# Nanobody design against a Bacilli transcobalamin-like domain

Target, a transcobalamin-like C-terminal domain-containing protein from Bacilli: MKKWLFLMSASATLVACGTEATETAESINQANDLIEVTINVAVDGETIEDGSITSNVEEDAVLFDVMEASFDVEDEDGFITAINGYEQDEDANKYWLFDLNGEMAPVGAQDLELSDGDVVDFNLEELE

Starting nanobody (VHH): EVQLVESGGGLVQAGGSLRLSCVASGIELNKYFMAWYRQPPGNERDWVATINRDETKYADSVKGRFTVSRDNAKNTLYLQMNSLEPEDTATYYCWDMIRNIWGQGTLVTVSS

Modelled complex:
Amino acid sequence: MKKWLFLMSASATLVACGTEATETAESINQANDLIEVTINVAVDGETIEDGSITSNVEEDAVLFDVMEASFDVEDEDGFITAINGYEQDEDANKYWLFDLNGEMAPVGAQDLELSDGDVVDFNLEELE
Amino acid sequence: EVQLVESGGGLVQAGGSLRLSCVASGIELNKYFMAWYRQPPGNERDWVATINRDETKYADSVKGRFTVSRDNAKNTLYLQMNSLEPEDTATYYCWDMIRNIWGQGTLVTVSS
Repeated sequence: MKKWLFLMSASATLVACGTEATETAESINQANDLIEVTINVAVDGETIEDGSITSNVEEDAVLFDVMEASFDVEDEDGFITAINGYEQDEDANKYWLFDLNGEMAPVGAQDLELSDGDVVDFNLEELE
Repeated sequence: EVQLVESGGGLVQAGGSLRLSCVASGIELNKYFMAWYRQPPGNERDWVATINRDETKYADSVKGRFTVSRDNAKNTLYLQMNSLEPEDTATYYCWDMIRNIWGQGTLVTVSS
């Protein structure tokens, strides 16, 4: 965590009713030093309300910092324990896991540096 | 008390091998995400290897030389380290990535 993450997000201007599936991110004047990332958040395989975003962030942004800027995240020293009020449940053996580009993530969110076009899928799921 | 305990560190000559063990006590070794990290003297903790079920990933600096494995019957995660180099000198930690539990570490010193 030696980098200062400077998240170049536009103010989250939720414009107009309902389903703004198209994004304010395209109205941002993109510099060559911004990357585009997609984050999807699901519970038991179903995308939550406001759980899918496309964001323009600084080159080499760390996933944890992007999550903290984009969602209501609770953590223990960078270990995510809740997203948008959906908490892990040890008694139910349910935990937040994520994939990077459809594959197992090699590191935790606090250590994952993002690249342009990355797709991150978080899911709160019961482990076998 | 729930804890992870690493062992198997020590002094070894360059080119040698060591096998580290990480034993879970007070809890079963998780069958999913477990990792090895290392902290070289005076430096930050670096990722080494991760295992999830049967899938493994390695840092480029150790790929082909180190192997992570686990034996659930023995409640133990292993790191087999071959072709050791002085740059591998570090305290090695295991991490339960599901429960966010770290071991206390075992020191590996690789001499020229």

The site combined a hydrophobic stretch of the target, Met104 to Val107, with strands bearing Phe79, Tyr95 and Leu97 and the nearby Leu127. Acidic residues, including Asp99 and Glu103, lay alongside. The nanobody initially met the first stretch mainly through CDR2 and framework Trp47, and the strands through CDR3.

All structures and outcomes here came from computation, and none was measured. Numbering is sequential along each chain, not an antibody scheme. Each mutant was built on the best design so far, called the parent sequence.

## The Met104 loop and the Tyr95 patch

With F33L, N52D, E55Q and I98L engineered in, the binder was predicted to be an essentially unchanged partner, and the parent sequence stayed. Binder Leu33 gave up phenylalanine's contact with target Met104, which Gln55 only grazed, while Asp52 and Leu98 kept their predecessors' contacts. The lost packing may have mattered little or been offset.

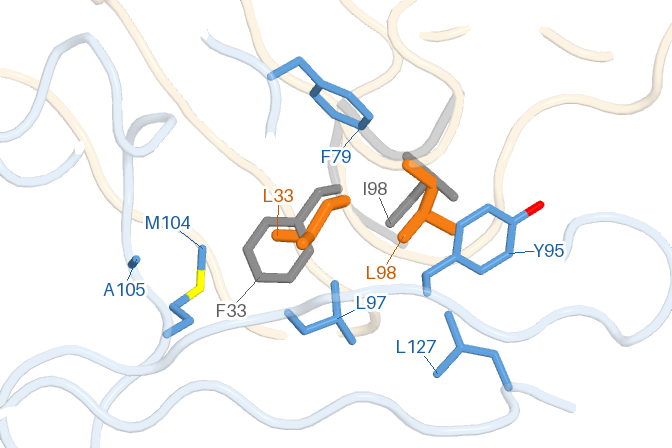
I98L and F33L near target Tyr95, Leu97 and Met104, with old side chains gray, new ones orange and target residues blue. Only one of the repeated predictions is pictured each time, with dashes for its possible hydrogen bonds; the discussion ignores those that don't recur across predictions.

Y32R, T50S, I98M and N100L rendered the binder less sticky in the prediction. The old side chains had touched target Leu127, Pro106, Tyr95 and Phe79, among others, spanning the site. The mutant could not be placed reliably, so no single change could be blamed.

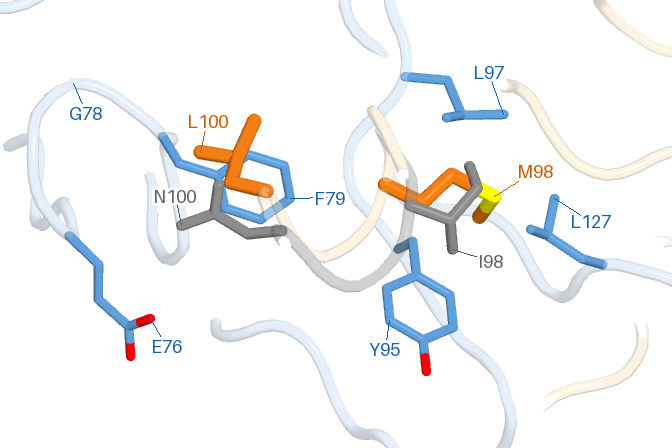
N100L and I98M laid onto the earlier design's pose, near target Phe79, Tyr95 and Leu127.

The modelled grip of the F33Y and N52R mutant tightened greatly, and it became the parent sequence. Both binder positions still lay against target Met104. Tyr33 also reached target Leu97 and hydrogen-bonded to the Ala105 backbone, which a phenylalanine side chain cannot do. Arg52, longer than asparagine and positively charged, formed a salt bridge with target Asp99. Either change, or both, could have driven the gain.

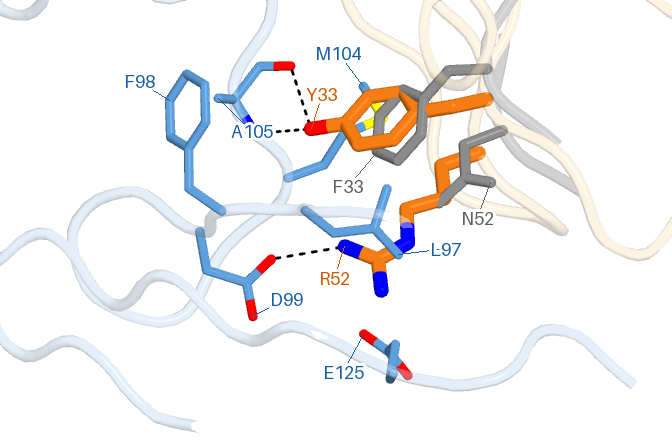
F33Y and N52R beside target Leu97, Asp99, Met104 and Ala105.

The K31R and K57V mutant came out far behind the parent sequence in predicted binding. In CDR2, Val57 packed against target Met104 and Pro106 but could not reproduce lysine's salt bridge to Glu103 or its hydrogen bond to the Met104 backbone. In CDR1, Arg31 lost a hydrogen bond to the target's Glu128 backbone. Packing apparently did not make up for these polar contacts.

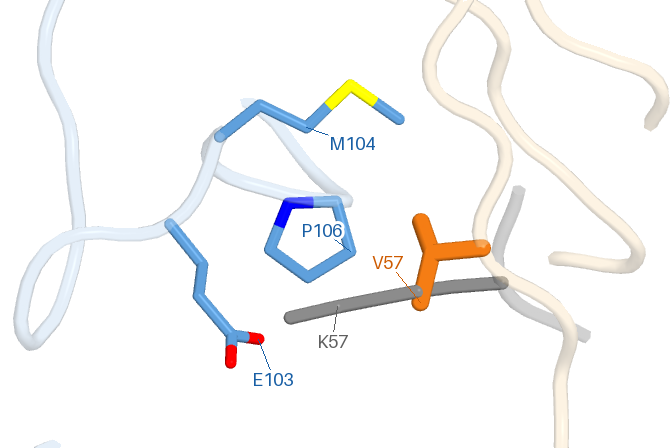
K57V beside target Glu103, Met104 and Pro106.

As far as predicted binding went, I98E with R99T was highly detrimental. These CDR3 positions had both rested on target Tyr95, with Ile98 also touching Leu97 and Leu127. No trustworthy pose emerged, but a carboxylate would plausibly suit neither this hydrophobic patch nor the acidic target around it.

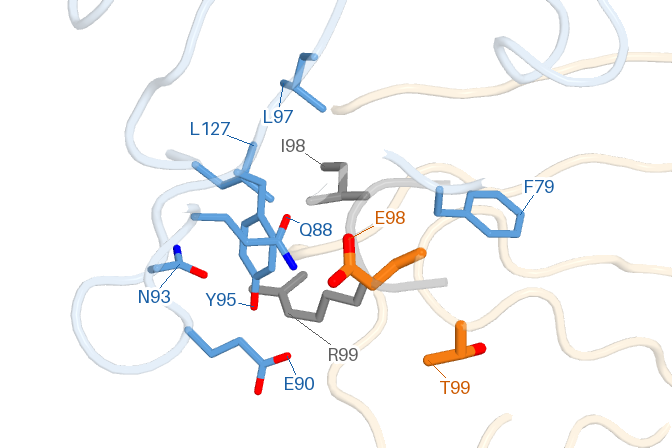
I98E and R99T near target Glu90, Tyr95, Leu97 and Leu127.

For Y33Q, K57F, I98E and R99Y, computed affinity was greatly diminished, and the binder's placement was uncertain. The changes removed the ring on target Leu97 and Met104 and the lysine paired with target Glu103, while again putting an acid at binder position 98. Any of these could have contributed.

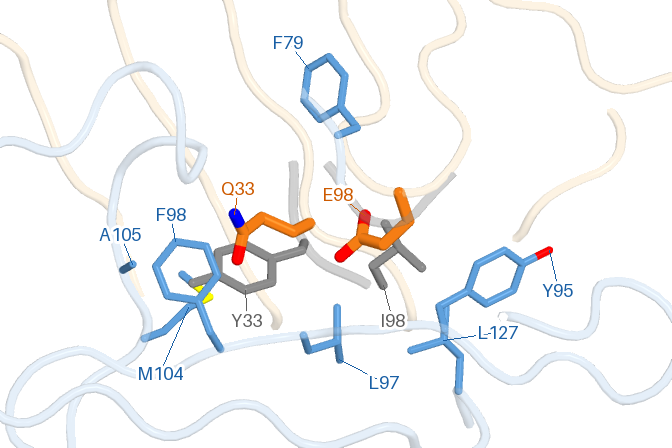
I98E and Y33Q near target Tyr95, Leu97, Met104 and Ala105.

Introducing Y32H and R99L made the binder a much looser partner in the model. Binder His32 still touched target Leu127, and Leu99 still touched target Tyr95. The damage may have been indirect, since neighboring binder Tyr33 lost both its packing on target Met104 and its bond to the Ala105 backbone.

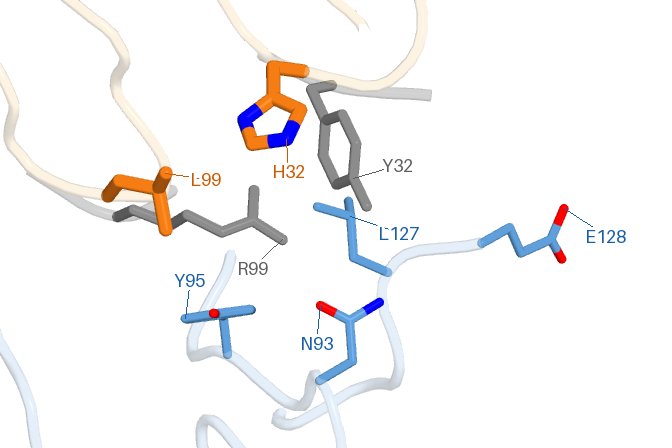
R99L and Y32H near target Tyr95 and Leu127.

## CDR2 and the acidic edge

R52L and K57Y left the binder far less sticky, by prediction. Leu52 stayed on target Met104 and Tyr57 lay on target Pro106, but neither uncharged side chain could maintain the salt bridges to Asp99 and Glu103. Binder Trp47 also lost its bond to the target backbone. Hydrophobic contact alone seemed insufficient along this edge.

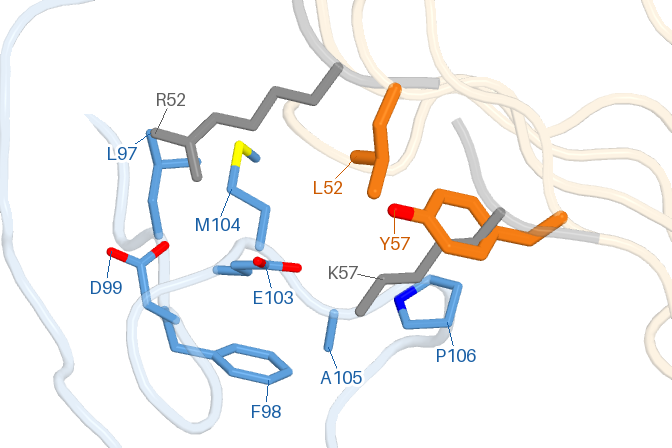
R52L and K57Y beside target Asp99, Glu103, Met104 and Pro106.

The predicted grip of the R52L and I98L mutant loosened. Binder Leu98 kept all of isoleucine's partners, making the lost bridge from position 52 to target Asp99 the likelier cause. A new salt bridge between binder Arg99 and target Glu90 was not enough to compensate.

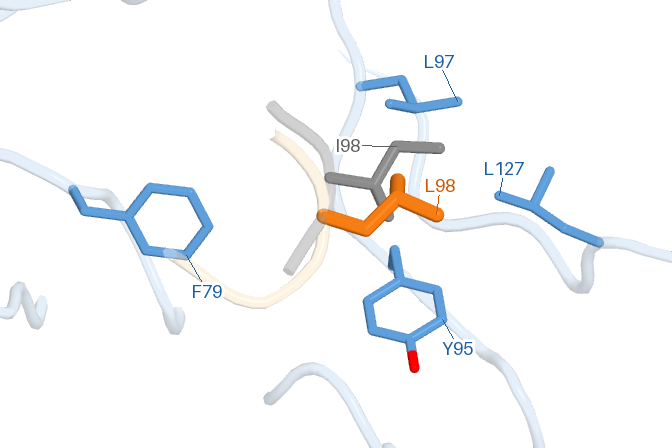
I98L among target Tyr95, Leu97 and Leu127.

R52G with K57N fell behind the parent sequence in computed binding. Both CDR2 salt bridges disappeared: Gly52 only brushed target Met104, and Asn57 found no lasting partner. The binder shifted, bringing its Trp95 onto target Gly108, which suggested that the long basic side chains had helped set its position.

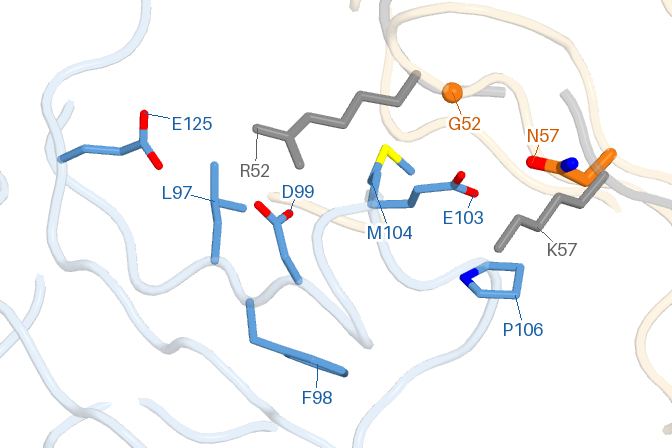
R52G and K57N near target Asp99, Glu103 and Met104.

## CDR1 and the hydrophobic face of CDR3

For predicted binding, L29F with I98L was beneficial, and both changes entered the parent sequence. Binder position 29 made no consistent target contact before or after, and Leu98 covered target Tyr95, Leu97 and Leu127 as isoleucine had. The contacts did not explain the gain.

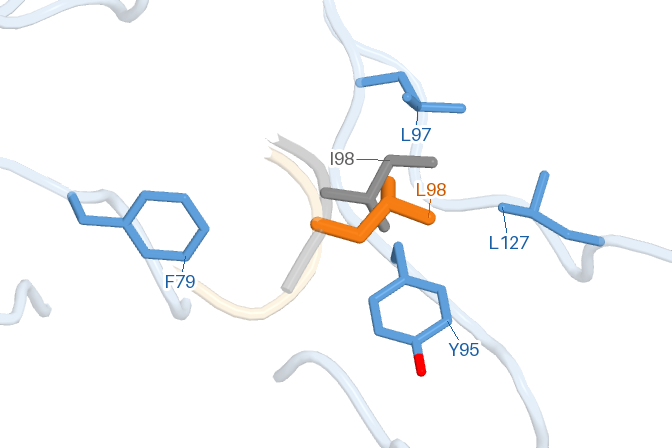
I98L with target Phe79, Tyr95, Leu97 and Leu127.

With N30D and K57L, modelled affinity dropped below that of the new parent sequence. Binder position 30 had no stable target contact in either form. Leu57 preserved the packing on target Met104 and Pro106 but lost the Glu103 salt bridge and the Met104 backbone bond, pointing to lysine's charged tip as the useful feature.

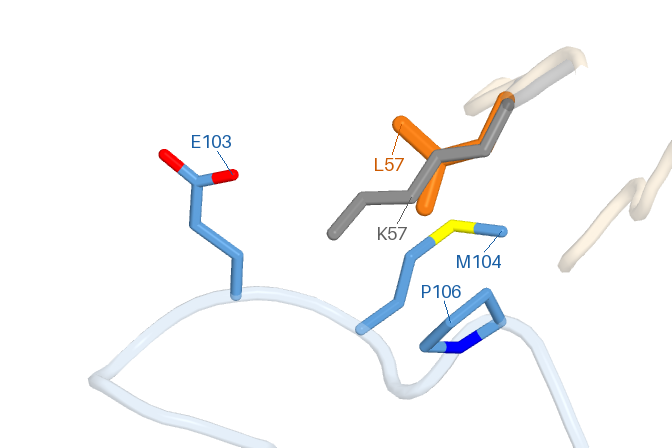
K57L beside target Glu103, Met104 and Pro106.

A binder carrying K57F, M97Q, L98M and R99F was predicted to be a far looser partner, with no dependable pose. The parent's Lys57 and Arg99 had bridged to target Glu103 and Glu90, while its Met97 lay on target Val107. Removing both charges while making position 97 polar may have compounded the losses.

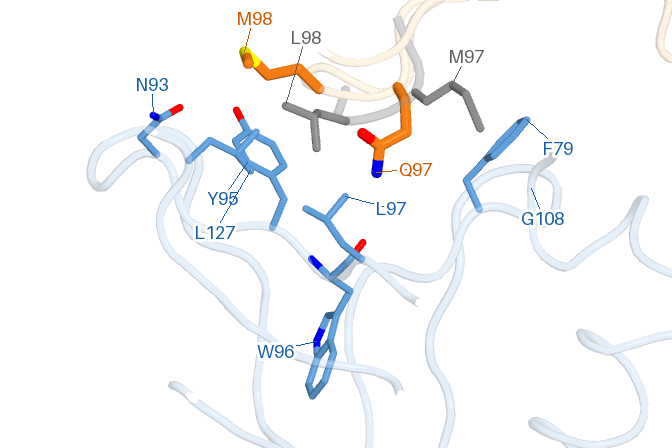
L98M and M97Q near target Tyr95, Leu97, Gly108 and Leu127.

Y33H and M97F rendered the binder much less sticky in the model. The smaller His33 retained target Met104 but lost Leu97 and the Ala105 backbone bond. Binder Phe97 touched more than methionine had, adding target Phe98 and Gly108 to Val107, so broader contact at one position was no guarantee of a better design.

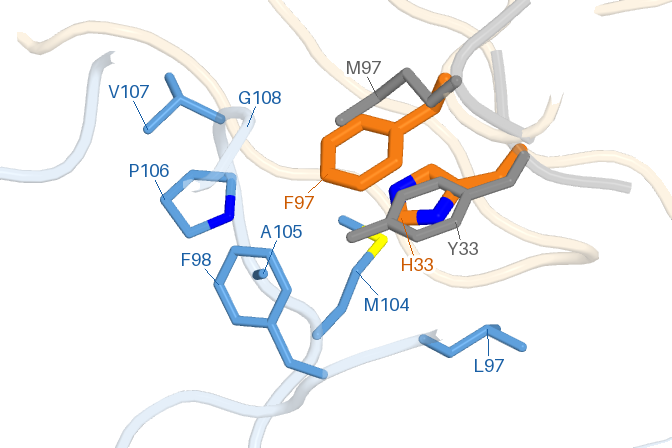
M97F and Y33H near target Phe98, Met104, Ala105 and Val107.

The computed grip of the E28S, N30D, K31I and R53G mutant tightened, and all four changes were carried forward. None of these CDR1 and CDR2 positions touched the target steadily, before or after. Binder Phe29, however, now rested on target Asn93. A change in loop shape was one possible explanation, though no individual change could be credited.

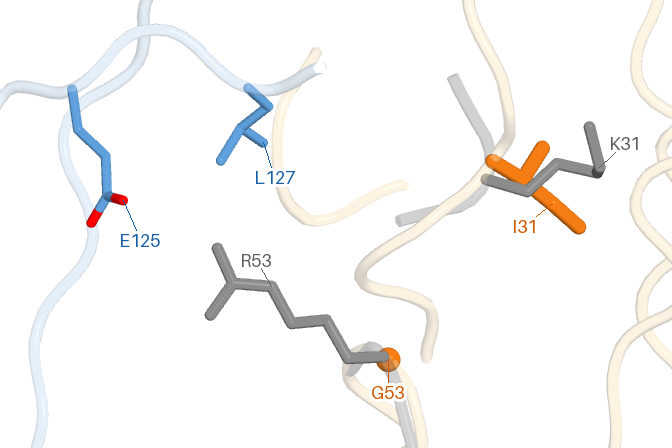
R53G and K31I with target Glu125 and Leu127.

M97Y with L98F finished far behind this parent sequence in predicted binding. Binder Tyr97 exchanged target Val107 for Gly108, while Phe98 kept leucine's partners. Elsewhere, binder Phe29, Tyr33 and Trp47 each lost a contact, suggesting that two bulky rings in CDR3 disturbed the wider fit.

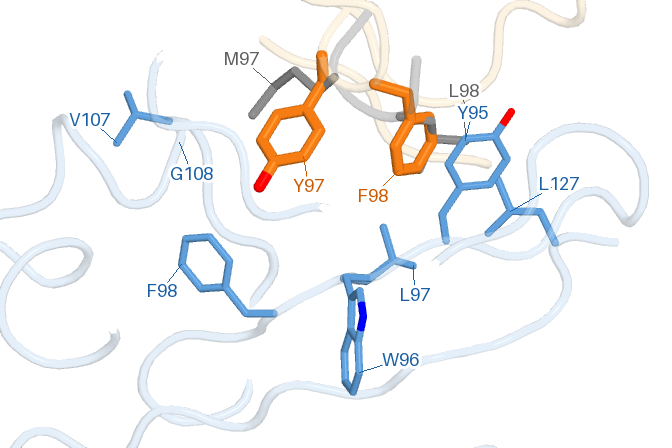
L98F and M97Y near target Tyr95, Leu97, Val107 and Gly108.

## The Phe79 and Glu90 flank

As far as modelled binding went, F29Y with R99I was roughly neutral, and neither change was kept. Binder Tyr29 met target Tyr95 instead of Asn93, and Ile99 lay against target Glu90 and Tyr95. The binder's Leu98 backbone gained a hydrogen bond to target Gln88, while Tyr33 lost its contact with target Met104. A positive charge at position 99 appeared dispensable here.

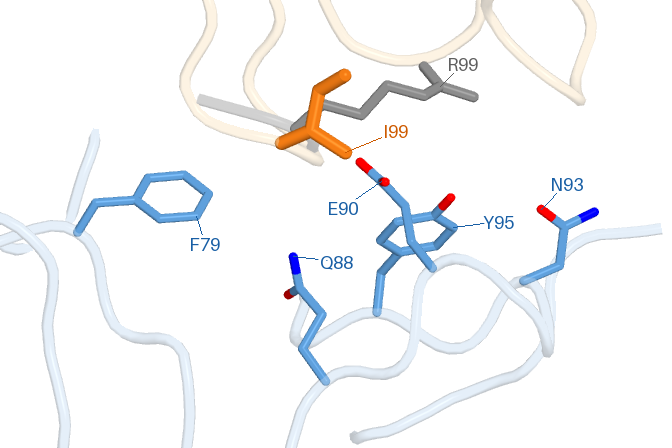
R99I near target Gln88, Glu90 and Tyr95.

For Y33A and N100I, predicted affinity was diminished. Binder Ile100 kept target Phe79 and added Glu76, but Ala33 made none of tyrosine's contacts with target Leu97, Met104 or Ala105. Losing the ring and its hydroxyl probably outweighed the extra CDR3 packing.

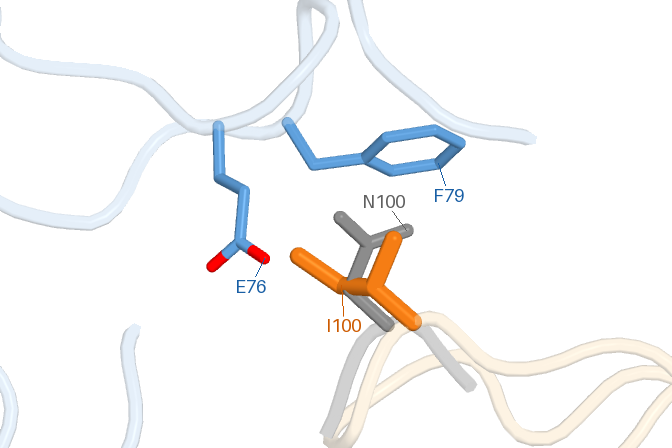
N100I beside target Glu76 and Phe79.

With R52E and R99G engineered in, the binder was expected to be a looser partner, and it adopted a different pose. Arg52 had bridged to target Asp99 and bonded to the Phe98 backbone, so reversing its charge plausibly disfavored that arrangement. Glu52 ended up near other target acids, Glu76 and Glu90. Binder Gly99 traded packing on target Tyr95 for a backbone hydrogen bond with Gly108.

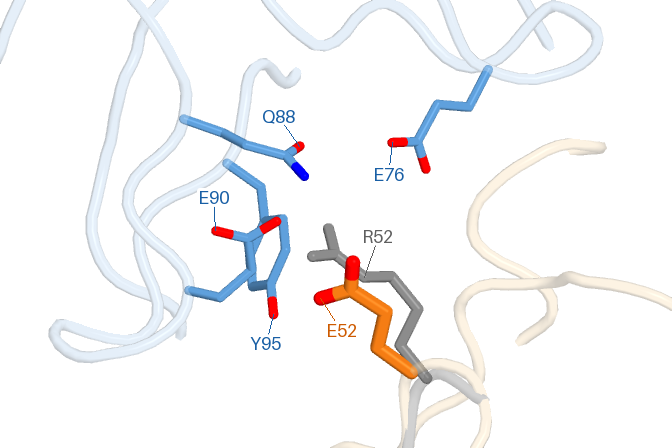
R52E near target Glu76 and Glu90, with the old binder laid onto the new pose.

## The whole interface

The best design carried E28S, L29F, N30D, K31I, F33Y, N52R, R53G and I98L. It was predicted to bind far better than the starting nanobody, with a confidently modelled interface.

Final sequence: EVQLVESGGGLVQAGGSLRLSCVASGISFDIYYMAWYRQPPGNERDWVATIRGDETKYADSVKGRFTVSRDNAKNTLYLQMNSLEPEDTATYYCWDMLRNIWGQGTLVTVSS

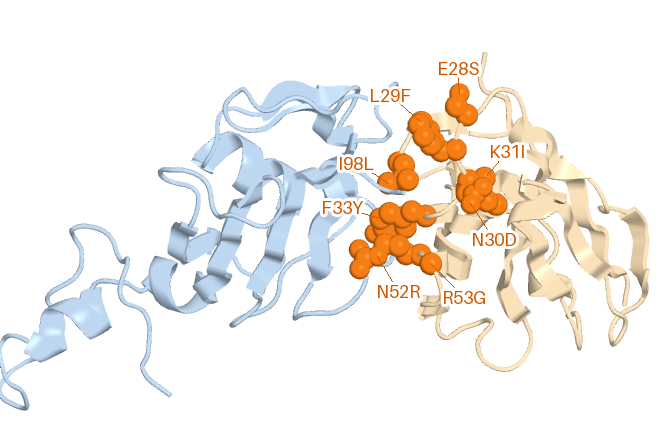
The final complex, with the target pale blue, the binder pale orange and side chains that differ from the start as orange spheres.

The predictions favored a binder that surrounded target Met104 with side chains able both to pack and to make polar bonds. That meant tyrosine at 33 for target Leu97 and the Ala105 backbone, arginine at 52 for Asp99, and lysine at 57 for Glu103. Binder Trp47 and Thr50 held target Pro106, although their individual contributions were never isolated.

In CDR3, the predictions favored nonaromatic hydrophobic side chains: methionine at 97 against target Val107, and leucine or isoleucine at 98 against Tyr95, Leu97 and Leu127. Binder positions 28 to 31 and 53 left room for variation. The changes to avoid, all judged from combined mutants, were replacing Tyr33 with something smaller, removing the positive charge at 52 or 57, placing an acid at 52 or 98, and crowding 97 and 98 with aromatic rings.